Designing a nanobody against ribosomal protein bS6

The target is bS6, a protein of the small ribosomal subunit, from a Latescibacteria bacterium. The site is a face of β-strands and neighbouring loops, mixing hydrophobic and charged side chains. All structures and binding effects described here are computed, and none has been measured.

Target sequence: MQRIYEMVVVLDPQLEDEGREAAIGRIKDLLSARGGEVLSVEHWGVRRLAYEIRKRRQGYYILFFFRADGSTIPEFERNLNMDDAVLRHLIIVSEENPTAQEAA

Starting nanobody: QVQLQESGGGLVQPGGSLRLSCAASGFTFENAFLRWYRQAPGEEREFVAFIRAGSSYTNYADSVKGRFTISRDNGKNTLYLQMNSLKPEDTAVYFCVAVDVFYGYSWGQGTQVTVSS

Computed backbone of the complex, before any changes:
Amino acid sequence: MQRIYEMVVVLDPQLEDEGREAAIGRIKDLLSARGGEVLSVEHWGVRRLAYEIRKRRQGYYILFFFRADGSTIPEFERNLNMDDAVLRHLIIVSEENPTAQEAA
Amino acid sequence: QVQLQESGGGLVQPGGSLRLSCAASGFTFENAFLRWYRQAPGEEREFVAFIRAGSSYTNYADSVKGRFTISRDNGKNTLYLQMNSLKPEDTAVYFCVAVDVFYGYSWGQGTQVTVSS
């Protein structure tokens, strides 16, 4: 069953534009390969971290809004944890049901 | 450390209004997803309203749509819930919740709202 999720991704701040776009592309590919879809991408830019990660005191924040089957989330998170470009992520379930807006 | 402190609860007659506030500290407020939950006696906690980080997107439980409005003031690190047309079934302890990429879910202590004639 598809649900809408929101995700904050914190990328390595030393990535240049091409590296950031490559990371976004990998995220889109991971989701689409399992039937999901990125609905929006909002760049928040470089921001100070609450605490240091991998010797970084800043990170590049991106907000994703995406649709996916909940059963695919654990593997998706494992892939994010292994991606060197990703310092941290957080996925939360949107309180919207994607099928509720499509009228039965 | 994350601190969330609710206020503005109280006793109100049916049809009345209340505005809840949640003062936040110890995290980057503007980067957090903010929510209100409530819990009536003997019930599980129930989602009430949500406001997304970094945008004005909001969503509400069906039971409160059109009556409640969630908002945030990033300059004051404060989350609000405007509650209009209150009904007895809105009686509950209302909790402020922040969801942050570093600290996860953080819950306030709650504020009591009682709607009774």

Residues are numbered sequentially along each chain, without an antibody numbering scheme. Each trial mutates the best nanobody so far, called the reference, and is compared with it.

Trial 1. N31V and G54L change CDR1 and CDR2. N31 hydrogen-bonds to target R47 and rests on Y61, while G54 grazes target E42 and W44. The predicted verdict is neutral for binding, so the reference stays. Both new side chains contact target W44 and R47, and V31 also meets Y61. The added packing may merely offset the lost hydrogen bond.

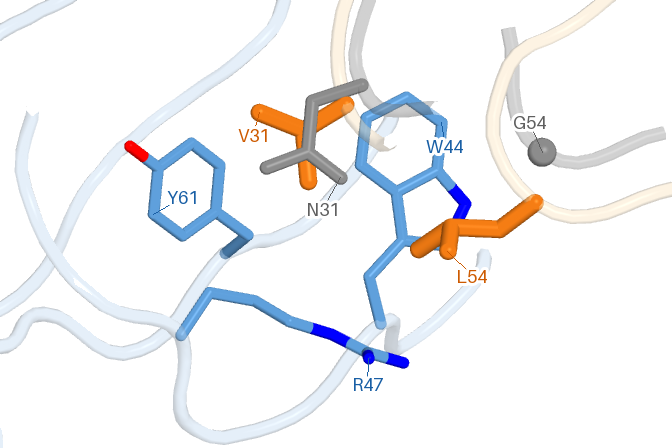
N31V and G54L near target W44, R47 and Y61, with old side chains gray, new ones orange and target residues blue. In every panel, a dashed line is a polar contact in that particular model; the discussion ignores those that don't recur across predictions.

Trial 2. N31Q lengthens the amide bonded to target R47, and Y105T replaces a CDR3 ring that brushes target I92. What the pair produces is essentially unaltered predicted binding, and neither is kept. Q31 lies against R47 without the bond, and T105 makes no steady contact, suggesting that neither original interaction is essential.

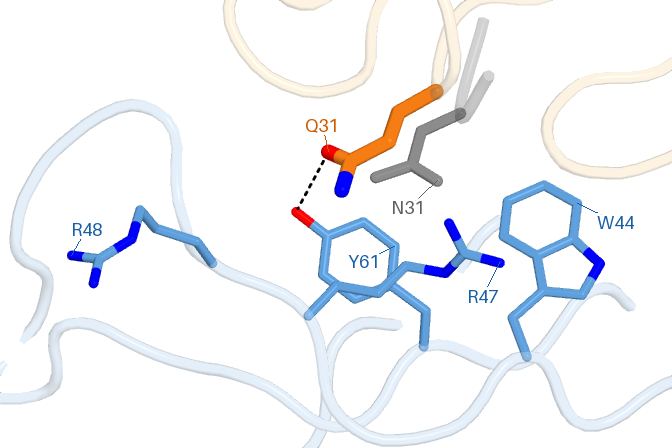
N31Q beside target W44, R47, R48 and Y61.

Trial 3. Y57V removes a CDR2 tyrosine that touches and hydrogen-bonds to target E96. The takeaway is that predicted binding holds steady, leaving the reference unchanged. V57 has no lasting target contact. A bond to a loop glutamate may be worth little when water can serve instead.

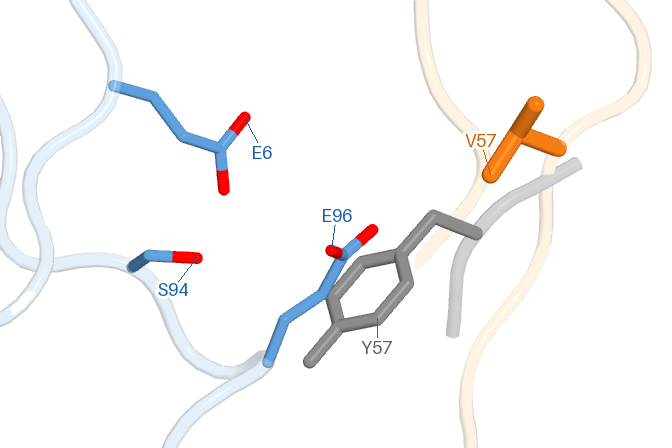
Y57V with target E6, S94 and E96.

Trial 4. F102Y adds a hydroxyl to the CDR3 ring lying against target loop residues L49, A50, Y51 and I53. The mutation is predicted to be strongly destabilizing for binding and is discarded. The model cannot place this variant with confidence, so no contacts are available to explain the loss.

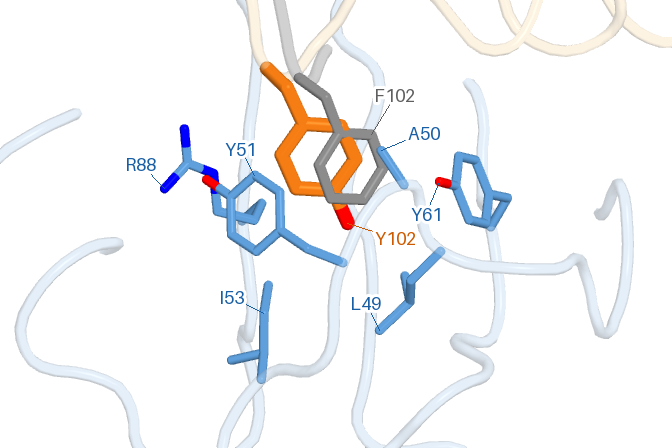
F102Y with target L49, A50, Y51, I53, Y61 and R88.

Trial 5. T28I and N31L make CDR1 more hydrophobic. T28 has no steady contact, and N31 touches target R47 and Y61. Together they produce tighter predicted binding, and this variant becomes the reference. I28 reaches target R48, L49 and A50, while L31 lies on R47 and Y61. Binder V99 and Y103 also gain contacts, with target L90 and Y51 respectively. Burying more nonpolar surface probably helps, though neither mutation can be credited alone.

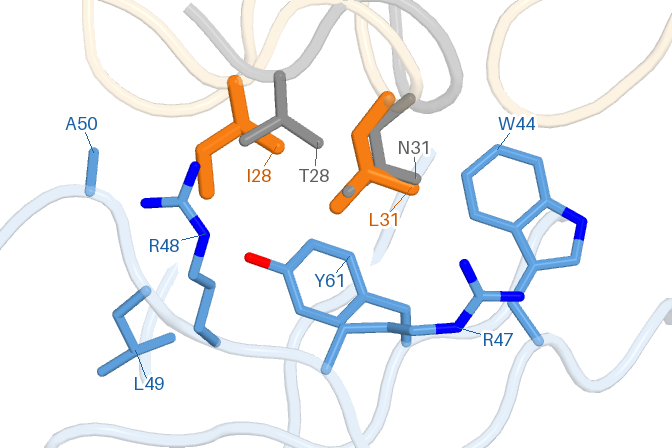
T28I and N31L among target W44, R47, R48, L49, A50 and Y61.

Trial 6. L31W enlarges the residue on target R47 and Y61. F102L replaces the ring that now spans target L49, A50, Y51, I53, Y61 and R88. Predicted binding deteriorates, and both are dropped. W31 adds target W44, but L102 keeps only A50, Y51 and R88, with a backbone hydrogen bond to Y51. Binder I28 also loses its contacts. Either mutation could be responsible.

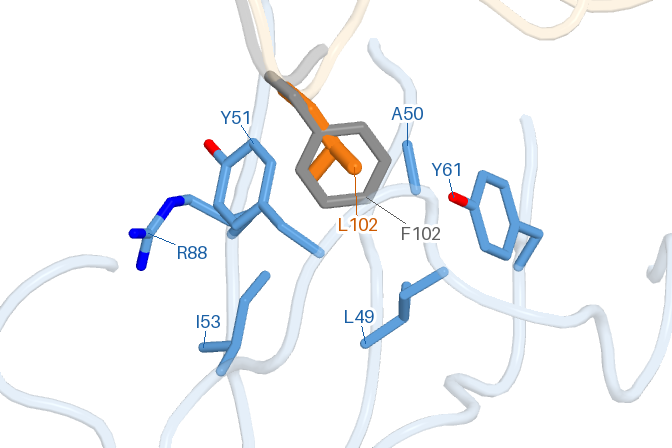
F102L against target L49, A50, Y51, I53, Y61 and R88.

Trial 7. F102Y returns, now alongside I28 and L31, at the ring wedged between the target loop, Y61 and R88. The modelled effect on binding is neutral, and F102 stays. Y102 gives up target L49 and I53 but hydrogen-bonds to Y61, perhaps an even exchange. The contrast with trial 4 suggests that tolerance of the hydroxyl depends on the rest of the interface.

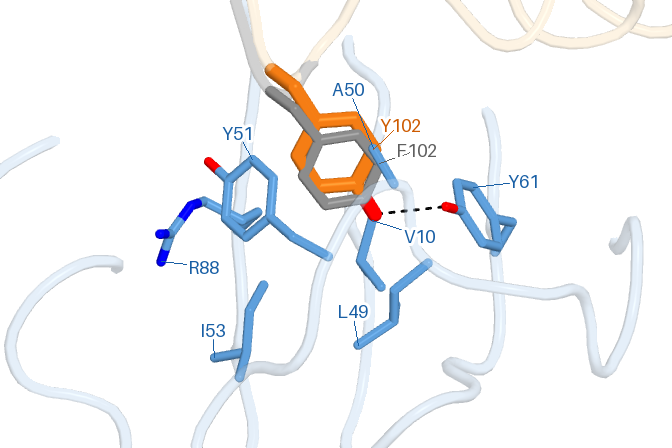
F102Y with target V10, L49, A50, Y51, I53, Y61 and R88.

Trial 8. D100L replaces a CDR3 aspartate that only skims target L90. The result is weaker predicted binding, so D100 stays. Leucine gets no better hold on L90, the nanobody shifts, and its I28 leaves the target loop, although contacts form elsewhere. The aspartate may support the shape of CDR3.

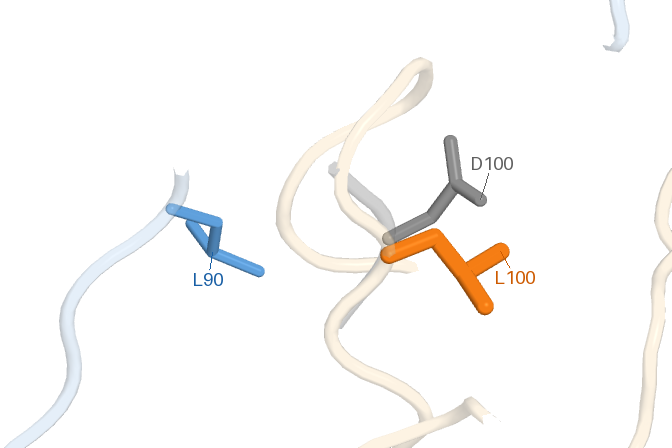
D100L near target L90.

Trial 9. Y57S shortens a residue now barely reaching target E96, and F102L again replaces the ring against the target loop. Predicted binding holds about level, and the reference stands. S57 has no steady contact, while L102 touches target L49, A50, Y51 and R88 and bonds to Y51 through the backbone. The pose shifts, trading the contacts of binder I28 for others. Leucine thus seems tolerable at 102, at least in this pairing.

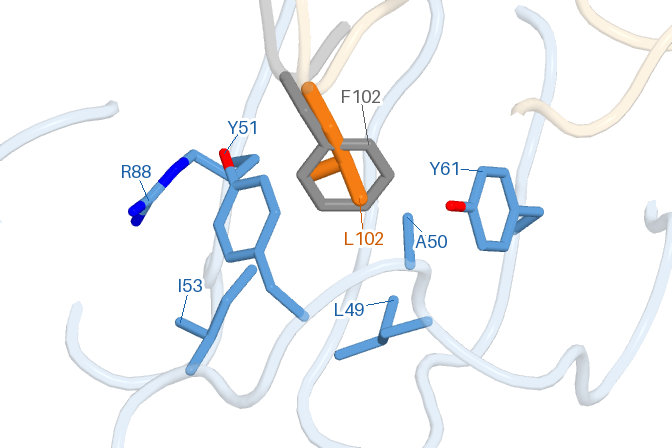
F102L beside target L49, A50, Y51, I53, Y61 and R88.

Trial 10. F102I substitutes a β-branched side chain for the same ring. The prediction is destabilizing for binding, and the mutation is rejected. I102 touches only target Y51, and binder R52 loses a salt bridge to target E42. Branching close to the backbone probably keeps isoleucine from filling the space that leucine partly covers.

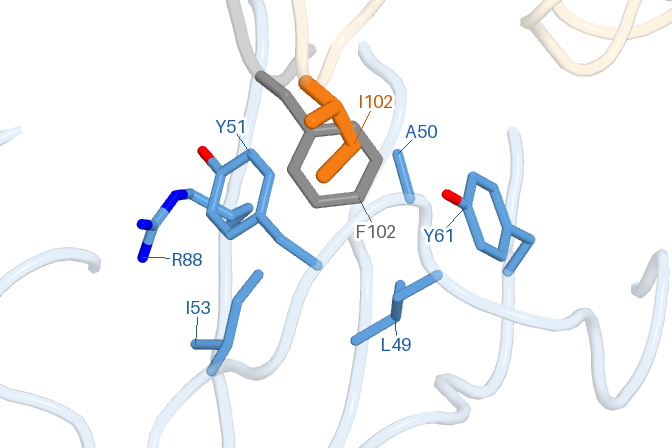
F102I with target L49, A50, Y51, I53, Y61 and R88.

Trial 11. G54L, this time alone, adds a side chain where CDR2 just brushes target W44. It produces much tighter predicted binding and gives the new reference. L54 settles against target W44 and R47, and binder R52 gains a salt bridge to target E6. A few contacts disappear, including the hydrogen bond from binder Y37 to target E95. Covering the tryptophan and the arginine's nonpolar stem plausibly pays off. Trial 1 showed no such gain, so the benefit apparently depends on CDR1, then carrying T28 and V31.

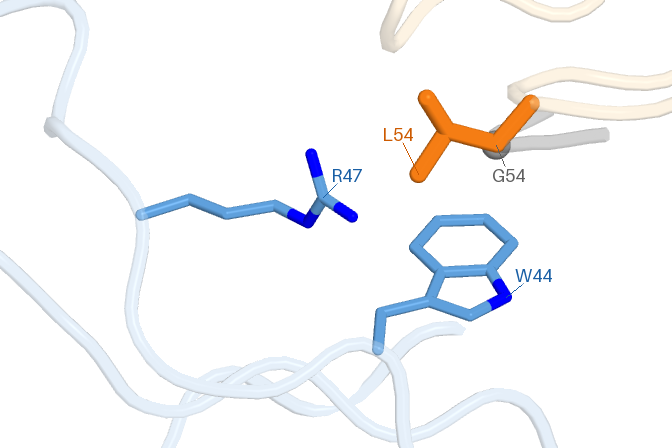
G54L beside target W44 and R47.

Trial 12. F33P removes a CDR1 ring seated on target V8, W44, L90 and I92. Predicted binding deteriorates sharply, and F33 is retained. P33 only grazes target E6 and I92, and the new salt bridge from binder R52 is lost. Proline likely leaves the hydrophobic strand surface uncovered and may also distort the binder's backbone.

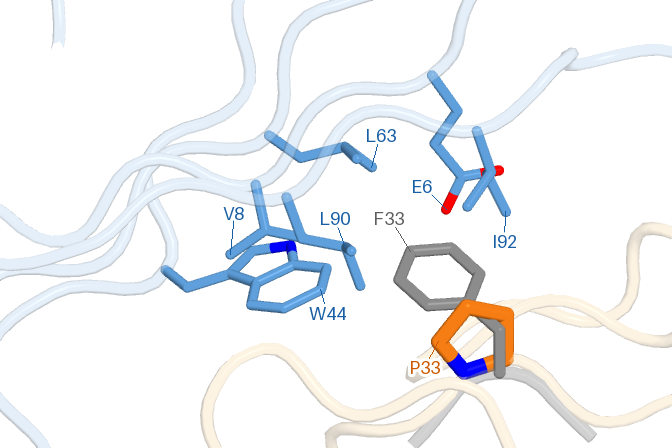
F33P over target E6, V8, W44, L63, L90 and I92.

Trial 13. F33Y adds a hydroxyl to that ring, while F102M puts a flexible chain in place of the ring on the target loop, Y61 and R88. The computed verdict is destabilizing for binding, so neither is adopted. Y33 hydrogen-bonds to target E6 but leaves W44 and L90. M102 holds the target loop but misses Y61 and R88. Lost packing at either position could outweigh the new bond.

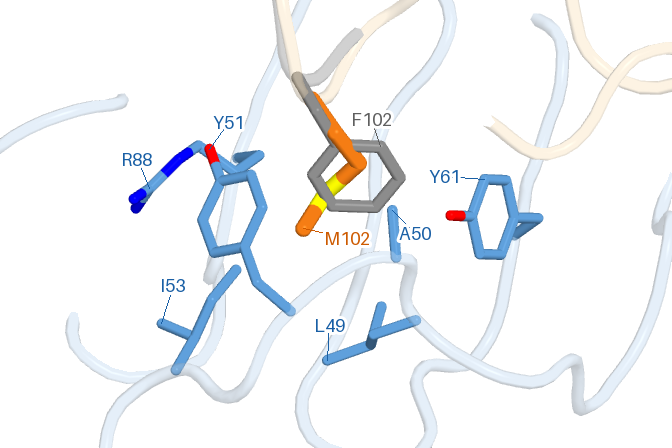
F102M with target L49, A50, Y51, I53, Y61 and R88.

Trial 14. V99L lengthens a CDR3 residue resting on target L90. What it produces is weaker predicted binding, and V99 stays. L99 keeps L90 and adds target I92, so the contacts do not explain the decline.

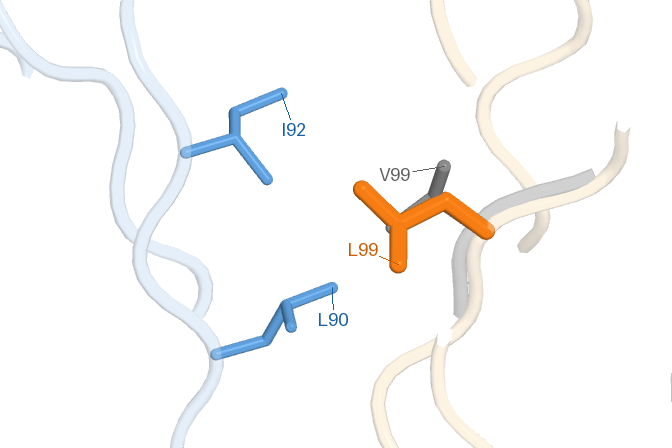
V99L near target L90 and I92.

Trial 15. V101M and F102W enlarge adjacent CDR3 residues. V101 sits on target V10, R88, H89 and L90, while F102 packs on the target loop and bonds to Y51 through the backbone. Predicted binding falls steeply, and the pair is discarded. M101 reaches more of the target, but W102 loses target I53 and the Y51 bond, and binder F33 and V99 both leave target L90. The combined bulk may disturb neighbouring packing.

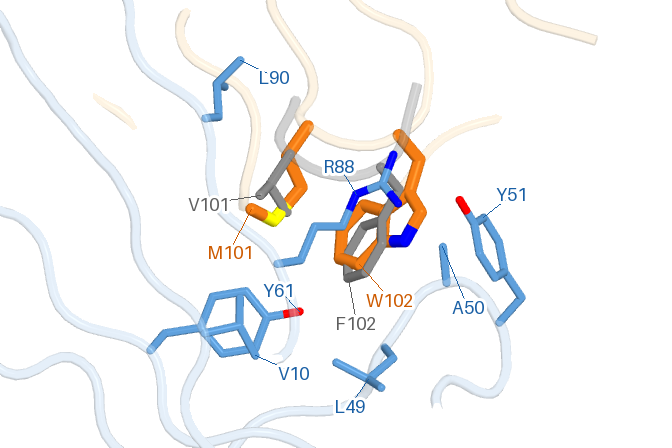
V101M and F102W among target V10, L49, A50, Y51, Y61, R88 and L90.

Trial 16. L31G deletes the side chain now lying on target W44 and Y61. This is predicted to be strongly destabilizing for binding, so L31 remains. G31 makes no steady contact, and binder F102 also loses target Y61. Lost aromatic coverage and a more flexible CDR1 are both plausible causes.

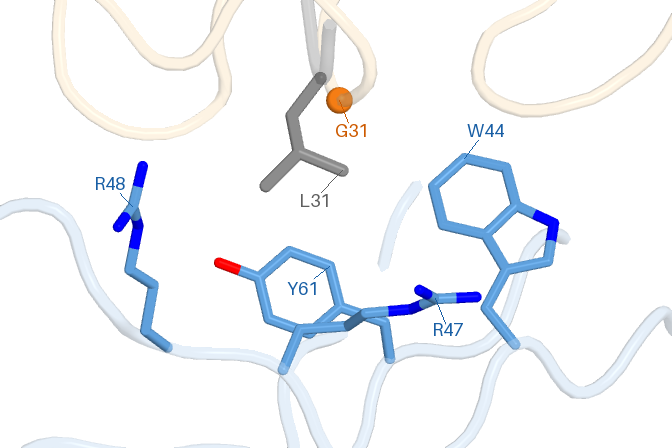
L31G with target W44, R47, R48 and Y61.

The best design is the reference from trial 11, carrying T28I, N31L and G54L. Its interface is modelled confidently, and it is predicted to bind far better than the starting nanobody.

Final nanobody: QVQLQESGGGLVQPGGSLRLSCAASGFIFELAFLRWYRQAPGEEREFVAFIRALSSYTNYADSVKGRFTISRDNGKNTLYLQMNSLKPEDTAVYFCVAVDVFYGYSWGQGTQVTVSS

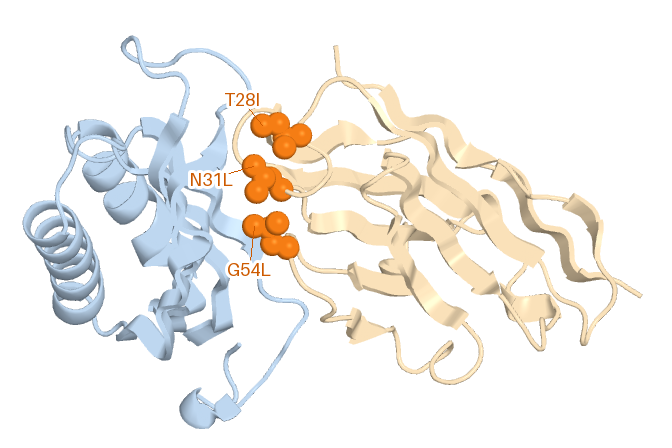
The final complex, with the target pale blue, the binder pale orange and side chains that differ from the start as orange spheres.

The predictions favor broad hydrophobic coverage of this target. In CDR1 and CDR2, that means aliphatic side chains in combination: binder I28 on target R48, L49 and A50, binder L31 on target W44 and Y61, and binder L54 on target W44 and R47. Phenylalanine suits binder position 33, over the target's strands, and position 102, against its loop, where no replacement improves predicted binding. Compact valines suit binder positions 99 and 101, near target L90. Binder R52 supplies a positive charge for target E6 and E96, while position 57 appears tolerant.

The predictions argue against glycine at binder position 31, proline at 33, leucine at 99 or 100, isoleucine at 102, and enlarging 101 and 102 together. Extra contacts alone do not ensure a predicted gain, and a mutation's value can change with the residues around it.